# Tuning an antibody against a DUF4440 protein

The target is a DUF4440 domain-containing protein from Microbacteriaceae: MTTRDDQGRSVDQAQEALHEAMRGGDVSHLRELLYEGLAFELPGESVIGRAADLDAHASGATRFDKLSELHRSTLEHDGHGRTSSLVDIVVFDGGHRIEARMMYRRYWSIIEGRWQVVAGSAEPSA

The starting antibody Fv is: VH: EVQLVQSGAEVKKPGASVKVSCKASGYTFNLNFIYWVRQAPGQGLEWIGEILVPIGYTNFNEKFKSRATLTVDTSTSTAYLELSSLRSEDTAVYYCARYLMPKYWGQGTLVTVSS VL: DIQMTQSPSSLSASVGDRVTITCKASQNLQGWMAWFQQKPGKAPKGLIYSATTLQSGVPSRFSGSGSGTDFTLTISSLQPEDFATYYCQQQPSFYQTFGQGTKVEIK

Here is the predicted structure of the unmutated complex.
């Protein structure tokens, strides 16, 4: 059983919970939604794992002032999911304010009864 | 800059197997999602399958499911496609790619199956 | 499976022509489709992703449009290097499919 009903029912609900946790800097919920072996590609093609992502949120090195979703696509099949989100963000990252339109692509699986992000990428979109 | 470098051309007889490699080179190994496509001479692109690297989950075109195996060796940054029970209609150029929206394709590996 | 149907299967055009290629999906893709260019003996090259977004380094004469099930690739003024085969690909399915291709030939 998940600690939150909206996280465990569908990948669409998990995607929404993830964005809410990102907006609020909610590290405990991010930890539940991110697979321990997460491989996530940032712009510039560096790959980070769960620990680095959680540390950025926990330390305040990454803070979202805005995360407004323009479009979302979700698919589910046998406990695996794919989500794509076009979002407008305002983020403070390493002391710099960044405004961007971003495409987030995430690959999800149910692991230990919860939807978790296993892999993904974020890149600027025009 | 990241490149995907594939193994060289192969000639096989019907009934044999082939194993095509796809090595990521450049900065950091960042294979997180790899898929494979083939193209028979004069034909269009045909998706074979994909691997979600962190958990080893594979998903295949049903046409290939019984004969294809996808693996990744993260220590060498190399993905593999193995296709067994080869037939002449498996003659094609085989490509690897990263991501569903690939910026990066391997250069292709010609596999020729002839008796 | 999502079926992708391209038209035409081939066309002949002259340098400077406006070229339009269409792709129809059997299901709503929610804009999640891509266009690829391929020259003989070469790997495919991405042109357009998310139906309308140009891949980095792709000339602005290429544009994508459409949503739902009906998508169009347009080349506003055909150049000699644009004679190639073009493919559409659907993205949201767990079983990726390509259109059958459209060959653009010199007239």
């Amino acid at each position: 059983m998940t600690t939150r009903d909206d996280q465990g029912r569908s990948v669409d609900q998990a995607q929404e919970a993830l964005h809410e946790a990102m907006r609020g800097g909610d590290v405990s919920h991010l930890r539940e939604l991110l697979y321990e072996g997460l491989a996530f590609e940032l712009p510039g093609e560096s790959v980070i794992g769960r620990a680095a992502d959680l540390d950025a949120h926990a330390s305040g090195a990454t803070r979202f002032d805005k995360l407004s979703e323009l479009h979302r696509s979700t698919l589910e099949h046998d406990g695996h999911g794919r989500t794509s989100s076009l979002v407008d963000i305002v983020v403070f990252d390493g002391g710099h304010r960044i405004e961007a339109r971003m495409m987030y692509r995430r690959y999800w699986s149910i692991i230990e009864g919860r939807w978790q992000v296993v892999a993904g990428s974020a890149e600027p979109s025009a | 800059e990241v490149q995907l470098v594939q193994s060289g051309a192969e000639v096989k007889k019907p009934g044999a197997s082939v194993k095509v490699s796809c090595k990521a080179s450049g900065y950091t190994f960042n294979l997180n999602f790899i898929y494979w496509v083939r193209q028979a001479p004069g034909q269009g692109l045909e998706w074979i399958g994909e691997i979600l690297v962190p958990i080893g989950y594979t998903n295949f075109n049903e046409k290939f499911k019984s004969r294809a195996t996808l693996t990744v060796d993260t220590s060498t940054s190399t993905a593999y496609l193995e296709l067994s029970s080869l037939r002449s209609e498996d003659t094609a150029v085989y490509y690897c790619a990263r991501y569903l929206m690939p910026k990066y394709w391997g250069q292709g590996t010609l596999v020729t199956v002839s008796s | 499976d999502i079926q992708m149907t391209q038209s035409p299967s081939s066309l002949s055009a002259s340098v400077g022509d406006r070229v339009t290629i269409t792709c129809k999906a059997s299901q709503n893709l929610q804009g999640w489709m891509a266009w690829f260019q391929q020259k003989p003996g070469k790997a495919p090259k991405g042109l357009i992703y998310s139906a309308t977004t140009l891949q980095s380094g792709v000339p602005s004469r290429f544009s994508g449009s459409g949503s739902g099930t009906d998508f169009t690739l347009t080349i506003s003024s055909l150049q000699p290097e644009d004679f190639a085969t073009y493919y559409c690909q659907q993205q949201p399915s767990f079983y990726q499919t390509f259109g059958q291709g459209t060959k653009v030939e010199i007239k």

The site spans several target strands, carrying Glu41, Leu75, His80, Arg82, Arg105, Tyr107 and Val118, and loops bearing Tyr35, Glu45 and Val47. HC and LC mark the antibody's heavy and light chains, each numbered sequentially; unmarked residues belong to the target.

All structures and binding effects here are model predictions, not experimental findings. Each round mutates the incumbent, the best design so far, and is compared with it.

## Round 1

Problem: After HC F33Y/P54L/K103R, is the binder predicted to attach better?

Solution: No, less well. In CDR-H1, HC Tyr33 keeps the phenylalanine's contact with Tyr107 but loses Arg82. In CDR-H2, HC Leu54 meets Tyr35, whereas proline met Val118. In CDR-H3, HC Arg103 gains a salt bridge to Glu41. The pose shifts and sheds other contacts with Val47, Tyr107 and Val118, which may outweigh that bridge.

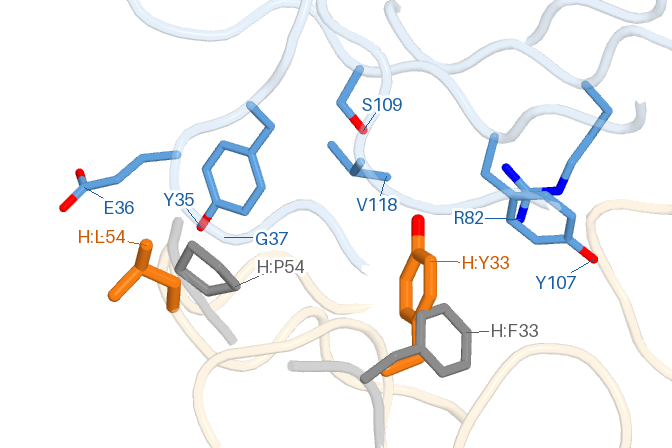
HC P54L/F33Y near Tyr35, Arg82, Tyr107 and Val118, with the old binder overlaid on the new pose, old side chains gray, new ones orange and target residues blue. The close-ups each come from a single predicted structure, whose polar contacts are dashed; the text counts only contacts that most of the models share.

## Round 2

Problem: In the model, does HC L31T/I55S/L100F tighten or loosen the complex?

Solution: It loosens it. HC Thr31 picks up Ala39, and HC Phe100 in CDR-H3 adds Arg105 to the leucine's Tyr107 contact. However, small, polar HC Ser55 gives up the isoleucine's packing on Tyr35 and Val118, and HC Pro54 also leaves Val118. Lost hydrophobic contact is a plausible cause, though the mutations cannot be separated here.

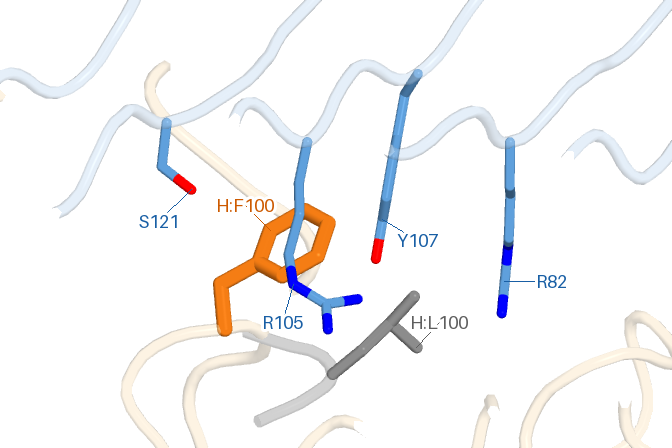
HC L100F with Arg82, Arg105, Tyr107 and Ser121.

## Round 3

Problem: What does HC F33W/Y57D/Y99S do to the predicted strength of the complex?

Solution: It weakens it greatly. Beforehand, HC Phe33 rests against Arg82 and Tyr107, HC Tyr57 lies on His80, and HC Tyr99 grazes Tyr107. The variant cannot be placed reliably, so its contacts offer no explanation. Enlarging one aromatic side chain while removing two others may be too disruptive.

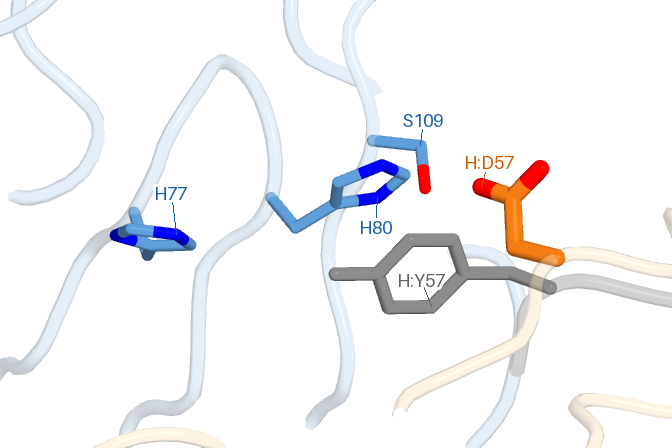
HC Y57D with His77, His80 and Ser109.

## Round 4

Problem: Is HC Y57W/Y99G with LC P92G predicted to be better, worse or a tie?

Solution: Better, and this becomes the incumbent. In CDR-H2, HC Trp57 keeps the packing on His80, adds a hydrogen bond to it and reaches His77. A broad ring with an NH donor plausibly suits these histidines.

HC Gly99 abandons a faint Tyr107 contact, and LC Gly92 in CDR-L3 only brushes Leu75, where proline packed. HC Leu31 gains Ala39, Glu41 and Val47, while HC Asn30 leaves Val47. The credit belongs to the mutations as a set.

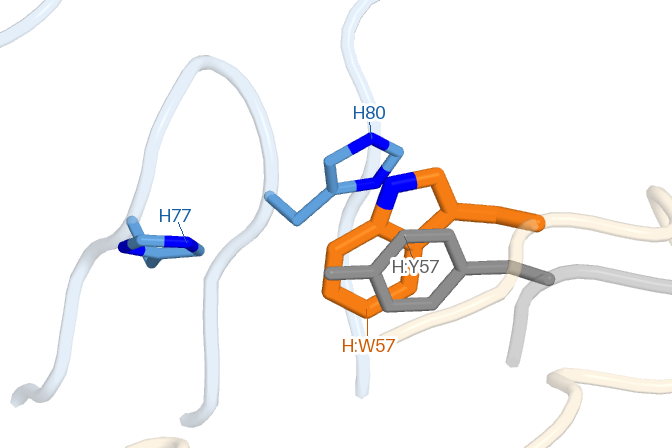
HC Y57W with His77 and His80.

## Round 5

Problem: Weaker or stronger in the model: the binder with LC W32L?

Solution: Neither, so the incumbent stays. In CDR-L1, LC Trp32 hydrogen-bonds to Ser73 and covers Leu75, Arg82, Thr83, Ser84 and Arg105. Leucine touches only Ser73 and Leu75, and HC Leu100 loses Tyr107. A new backbone hydrogen bond from LC Gln30 to Ser73 may compensate, but the contacts do not fully explain the tie.

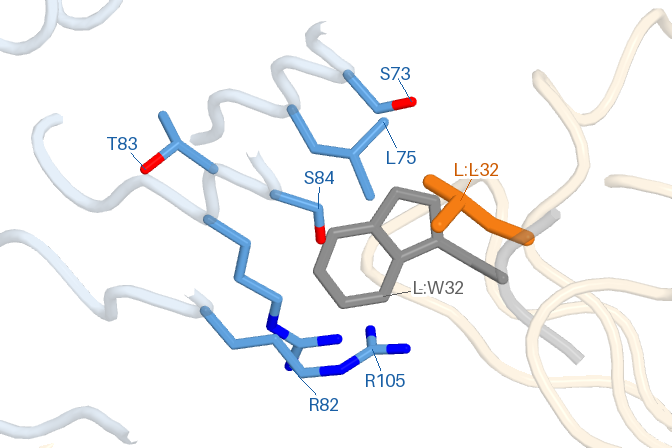
LC W32L with Ser73, Leu75, Arg82, Ser84 and Arg105.

## Round 6

Problem: With HC L100I, should we expect the binder to attach better?

Solution: No, less well. HC Leu100 sits against Arg82 and Tyr107. Isoleucine keeps Tyr107 but trades Arg82 for Gly120 and Ser121. The two side chains are equally large and similarly hydrophobic, so isoleucine's branch next to the backbone may be the poorer fit.

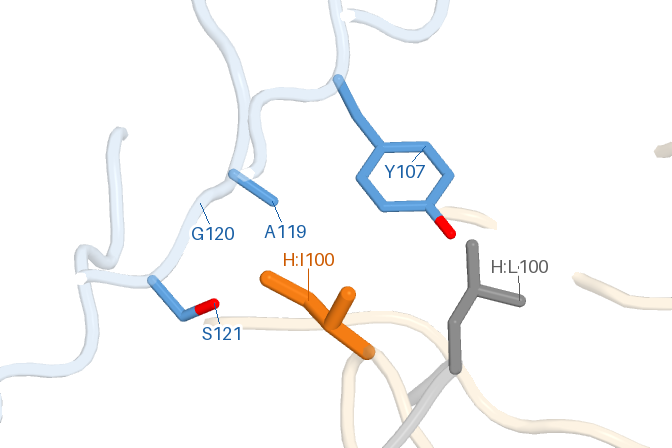
HC L100I with Tyr107, Gly120 and Ser121, the old binder overlaid on the new pose.

## Round 7

Problem: Does HC L100F tighten or loosen the modelled complex?

Solution: It tightens it and joins the incumbent. HC Phe100 also leaves Arg82, but spreads over Arg105, Tyr107, Ala119, Gly120 and Ser121, with a backbone hydrogen bond to Arg105. A flat ring probably fills the space above these small residues better than leucine or isoleucine.

LC Gln91 gains a hydrogen bond to Arg105 and HC Pro54 reaches Tyr35, although HC Leu31 loses its contacts. The setback in round 2 therefore likely came from the accompanying mutations or the earlier background.

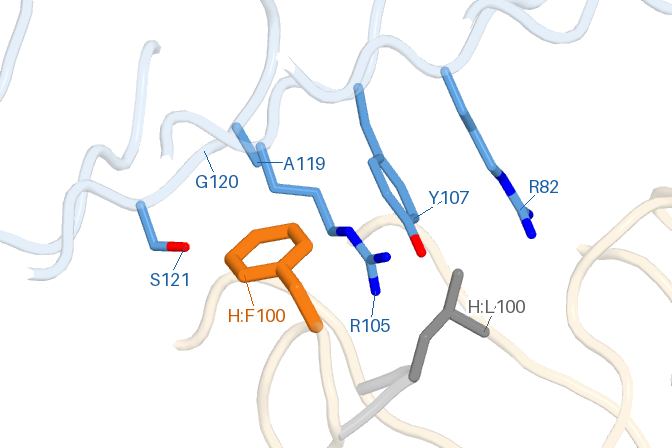
HC L100F with Arg105, Tyr107, Ala119, Gly120 and Ser121.

## Round 8

Problem: How does HC N32R affect the computed strength of the complex?

Solution: It weakens it sharply. In CDR-H1, HC Asn32 only skims Ala39, Glu41 and Ala119. Arginine presses on Ala39 and forms a salt bridge with Glu41, while LC Trp32 loses Arg105. These contacts do not account for so large a drop. Perhaps a long, charged side chain is costly to accommodate here.

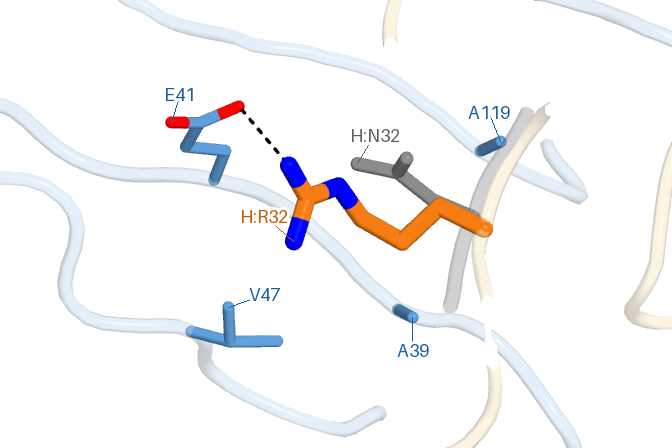
HC N32R with Ala39, Glu41, Val47 and Ala119.

## Round 9

Problem: Which tag fits the prediction for LC T53N: better, worse or tie?

Solution: Tie, and the threonine stays. In CDR-L2, LC Thr53 lightly touches Met103 and Ser125. Asparagine hydrogen-bonds to Ser125, but at the target's tail such a bond may merely replace one to water.

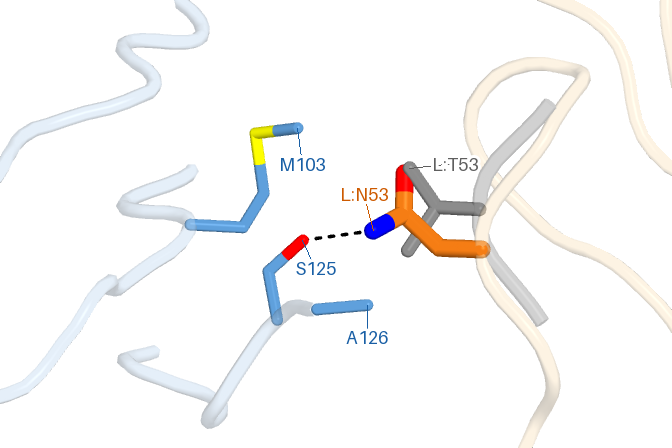
LC T53N with Met103, Ser125 and Ala126.

## Round 10

Problem: Is the binder with HC F33M/I55S and LC G92F predicted to be weaker or stronger?

Solution: Weaker. HC Met33 preserves the Tyr107 contact, and LC Phe92 grazes Leu75 just as glycine does. HC Ser55 retains only a trace of the packing on Tyr35 and Val118. New light-chain contacts with Glu123 and Arg82 do not rescue the variant. As in round 2, the serine is a suspect, but it does not act alone.

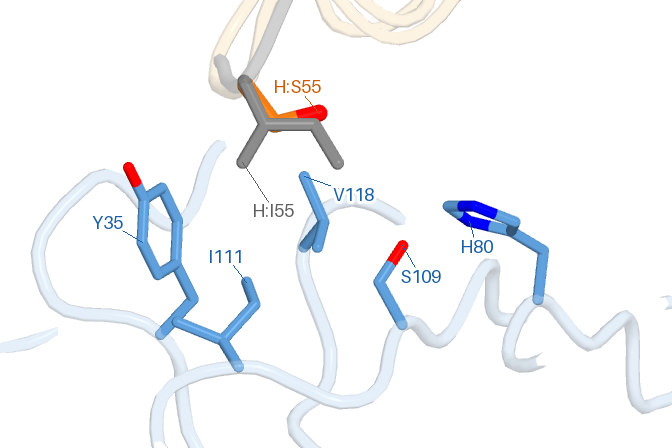
HC I55S with Tyr35, Ile111 and Val118.

## Round 11

Problem: Does the model have the binder attaching better after HC E50G?

Solution: No, less well. HC Glu50 in CDR-H2 forms a salt bridge with Arg82, which glycine cannot replace. LC Gln91 and LC Ser93 gain backbone hydrogen bonds to Arg82, while LC Trp32 loses its Ser73 hydrogen bond and Arg105 packing. Arg82 seems to prefer a charged partner.

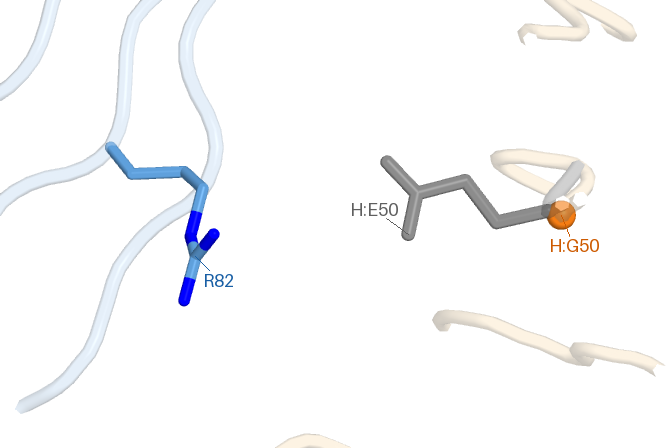
HC E50G with Arg82.

## Round 12

Problem: In the model, does HC N30S tighten or loosen the complex?

Solution: Neither, so the incumbent stands. HC Asn30 in CDR-H1 has only glancing contact with Ala39 and Val47. Serine settles against Val47, and HC Tyr27 reaches Glu45. This edge of the site appears to accept either small polar residue.

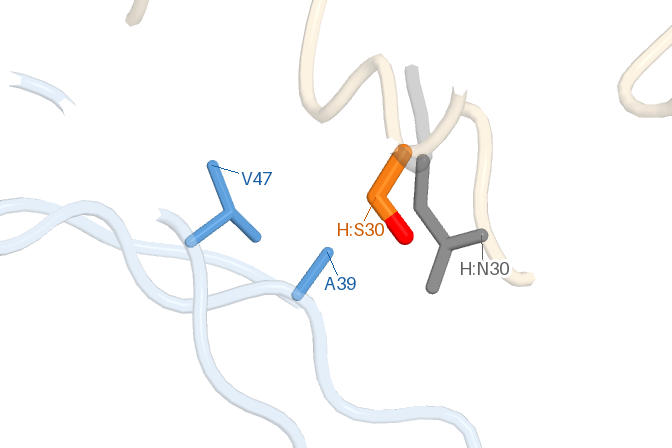
HC N30S with Ala39 and Val47.

## Round 13

Problem: What does HC N32R/I55S with LC T53N do to the predicted strength?

Solution: It weakens it greatly. HC Arg32 now hydrogen-bonds to the Gly37 backbone and lies on Ala119. HC Ser55 leaves Tyr35 and Val118, and LC Asn53 again bonds to Ser125. HC Leu52 loses Val118, and hydrogen bonds to His80 and Arg105 disappear. Given round 8, the arginine could be enough to explain the drop.

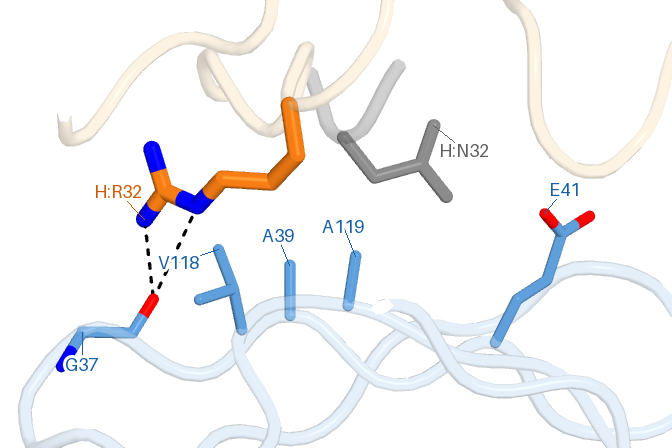
HC N32R with Gly37, Glu41, Val118 and Ala119.

## Round 14

Problem: Better, worse or tie: how does HC L52M fare in the prediction?

Solution: Worse. At this CDR-H2 position, both leucine and methionine pack against Tyr107 and Val118, so the contacts do not explain the result. The more flexible methionine may pay more to hold still.

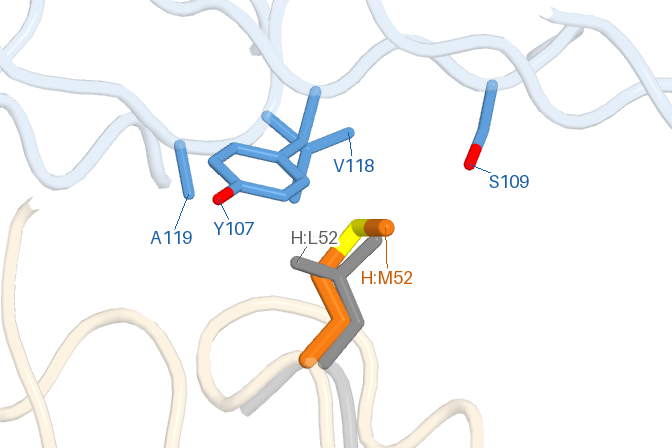
HC L52M with Tyr107, Ser109, Val118 and Ala119.

## Round 15

Problem: Weaker or stronger, as computed: the binder with HC N32R/F33M/P54S?

Solution: Much weaker. HC Arg32 pairs with Glu41 and HC Met33 keeps Tyr107, but HC Ser54 loosens the proline's hold on Tyr35 and Val118. Hydrogen bonds to Tyr107 and His77 appear, while the one from LC Gln91 to Arg105 goes. The arginine is again the leading suspect, and lost packing may add to the cost.

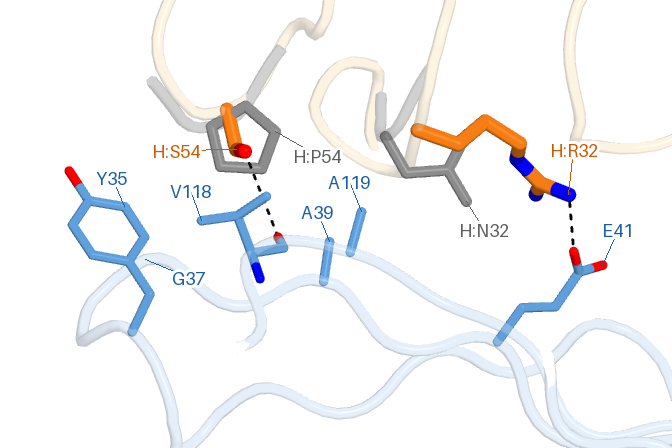
HC P54S/N32R with Tyr35, Gly37, Glu41 and Val118.

## Round 16

Problem: After HC N32R with LC W32L/G92F, is the binder expected to attach better?

Solution: No, far less well. HC Arg32 again bridges to Glu41. LC Leu32 covers Ser84, Met103 and Arg105 but loses the rest of the tryptophan's contacts, and LC Phe92 meets Ser73. The pose moves, taking HC Leu52 off Tyr107 and HC Pro54 off Tyr35 and Val118. Since LC W32L alone ties, the pattern points to the arginine, although the light-chain mutations may contribute.

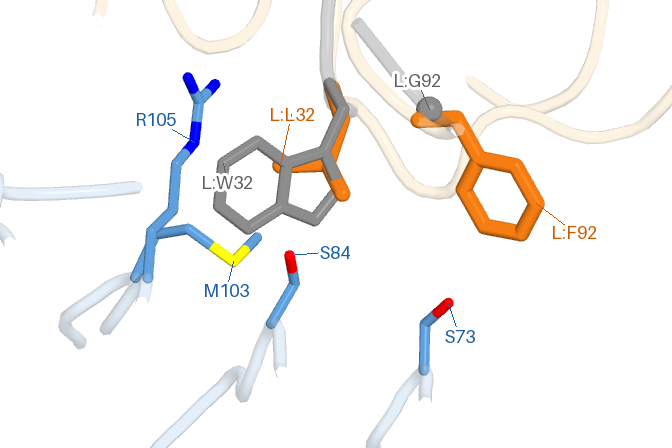
LC W32L/G92F with Ser73, Ser84, Met103 and Arg105, the old binder overlaid on the new pose.

## The final design

The best design is the incumbent from round 7, carrying HC Y57W/Y99G/L100F and LC P92G. It is predicted to bind far better than the start, and its interface is modelled with confidence.

Its sequences are: VH: EVQLVQSGAEVKKPGASVKVSCKASGYTFNLNFIYWVRQAPGQGLEWIGEILVPIGWTNFNEKFKSRATLTVDTSTSTAYLELSSLRSEDTAVYYCARGFMPKYWGQGTLVTVSS VL: DIQMTQSPSSLSASVGDRVTITCKASQNLQGWMAWFQQKPGKAPKGLIYSATTLQSGVPSRFSGSGSGTDFTLTISSLQPEDFATYYCQQQGSFYQTFGQGTKVEIK

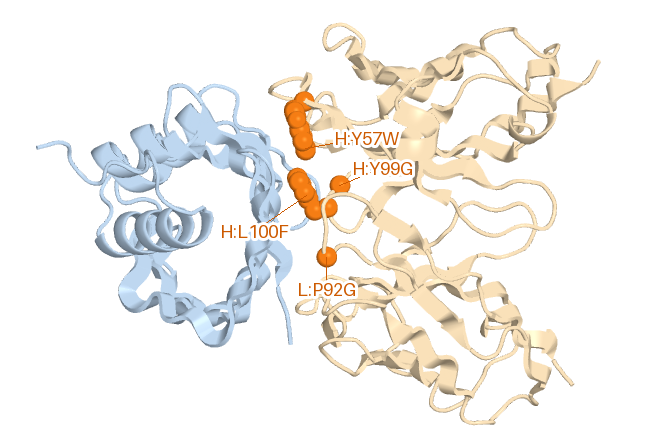
The whole final complex, with the target pale blue, the binder pale orange and side chains that differ from the start as orange spheres.

## What this target wants

The predictions favor an aromatic ring at HC position 100, lying across Arg105, Tyr107 and Ala119 to Ser121, and an acid at HC position 50 facing Arg82. They prefer leucine to methionine at HC position 52. Each of these preferences rests on a single mutation.

Combined mutations give softer support for HC Trp57 against His80, and for nonpolar HC Pro54 and HC Ile55 on Tyr35 and Val118. HC Phe33 covers Tyr107, and its replacements appear only in losing combinations. LC Phe94 spans Leu75 to His77 and His80 to Arg82, and HC Arg98 pairs with Glu41, though neither is tested. HC Asn30, LC Thr53 and even the broadly packed LC Trp32 each tolerate the substitution tried alone.

Above all, the predictions disfavor arginine at HC position 32, even when it forms a salt bridge. They also argue against isoleucine at HC position 100, glycine at HC position 50 and, less certainly, serine at HC positions 54 and 55.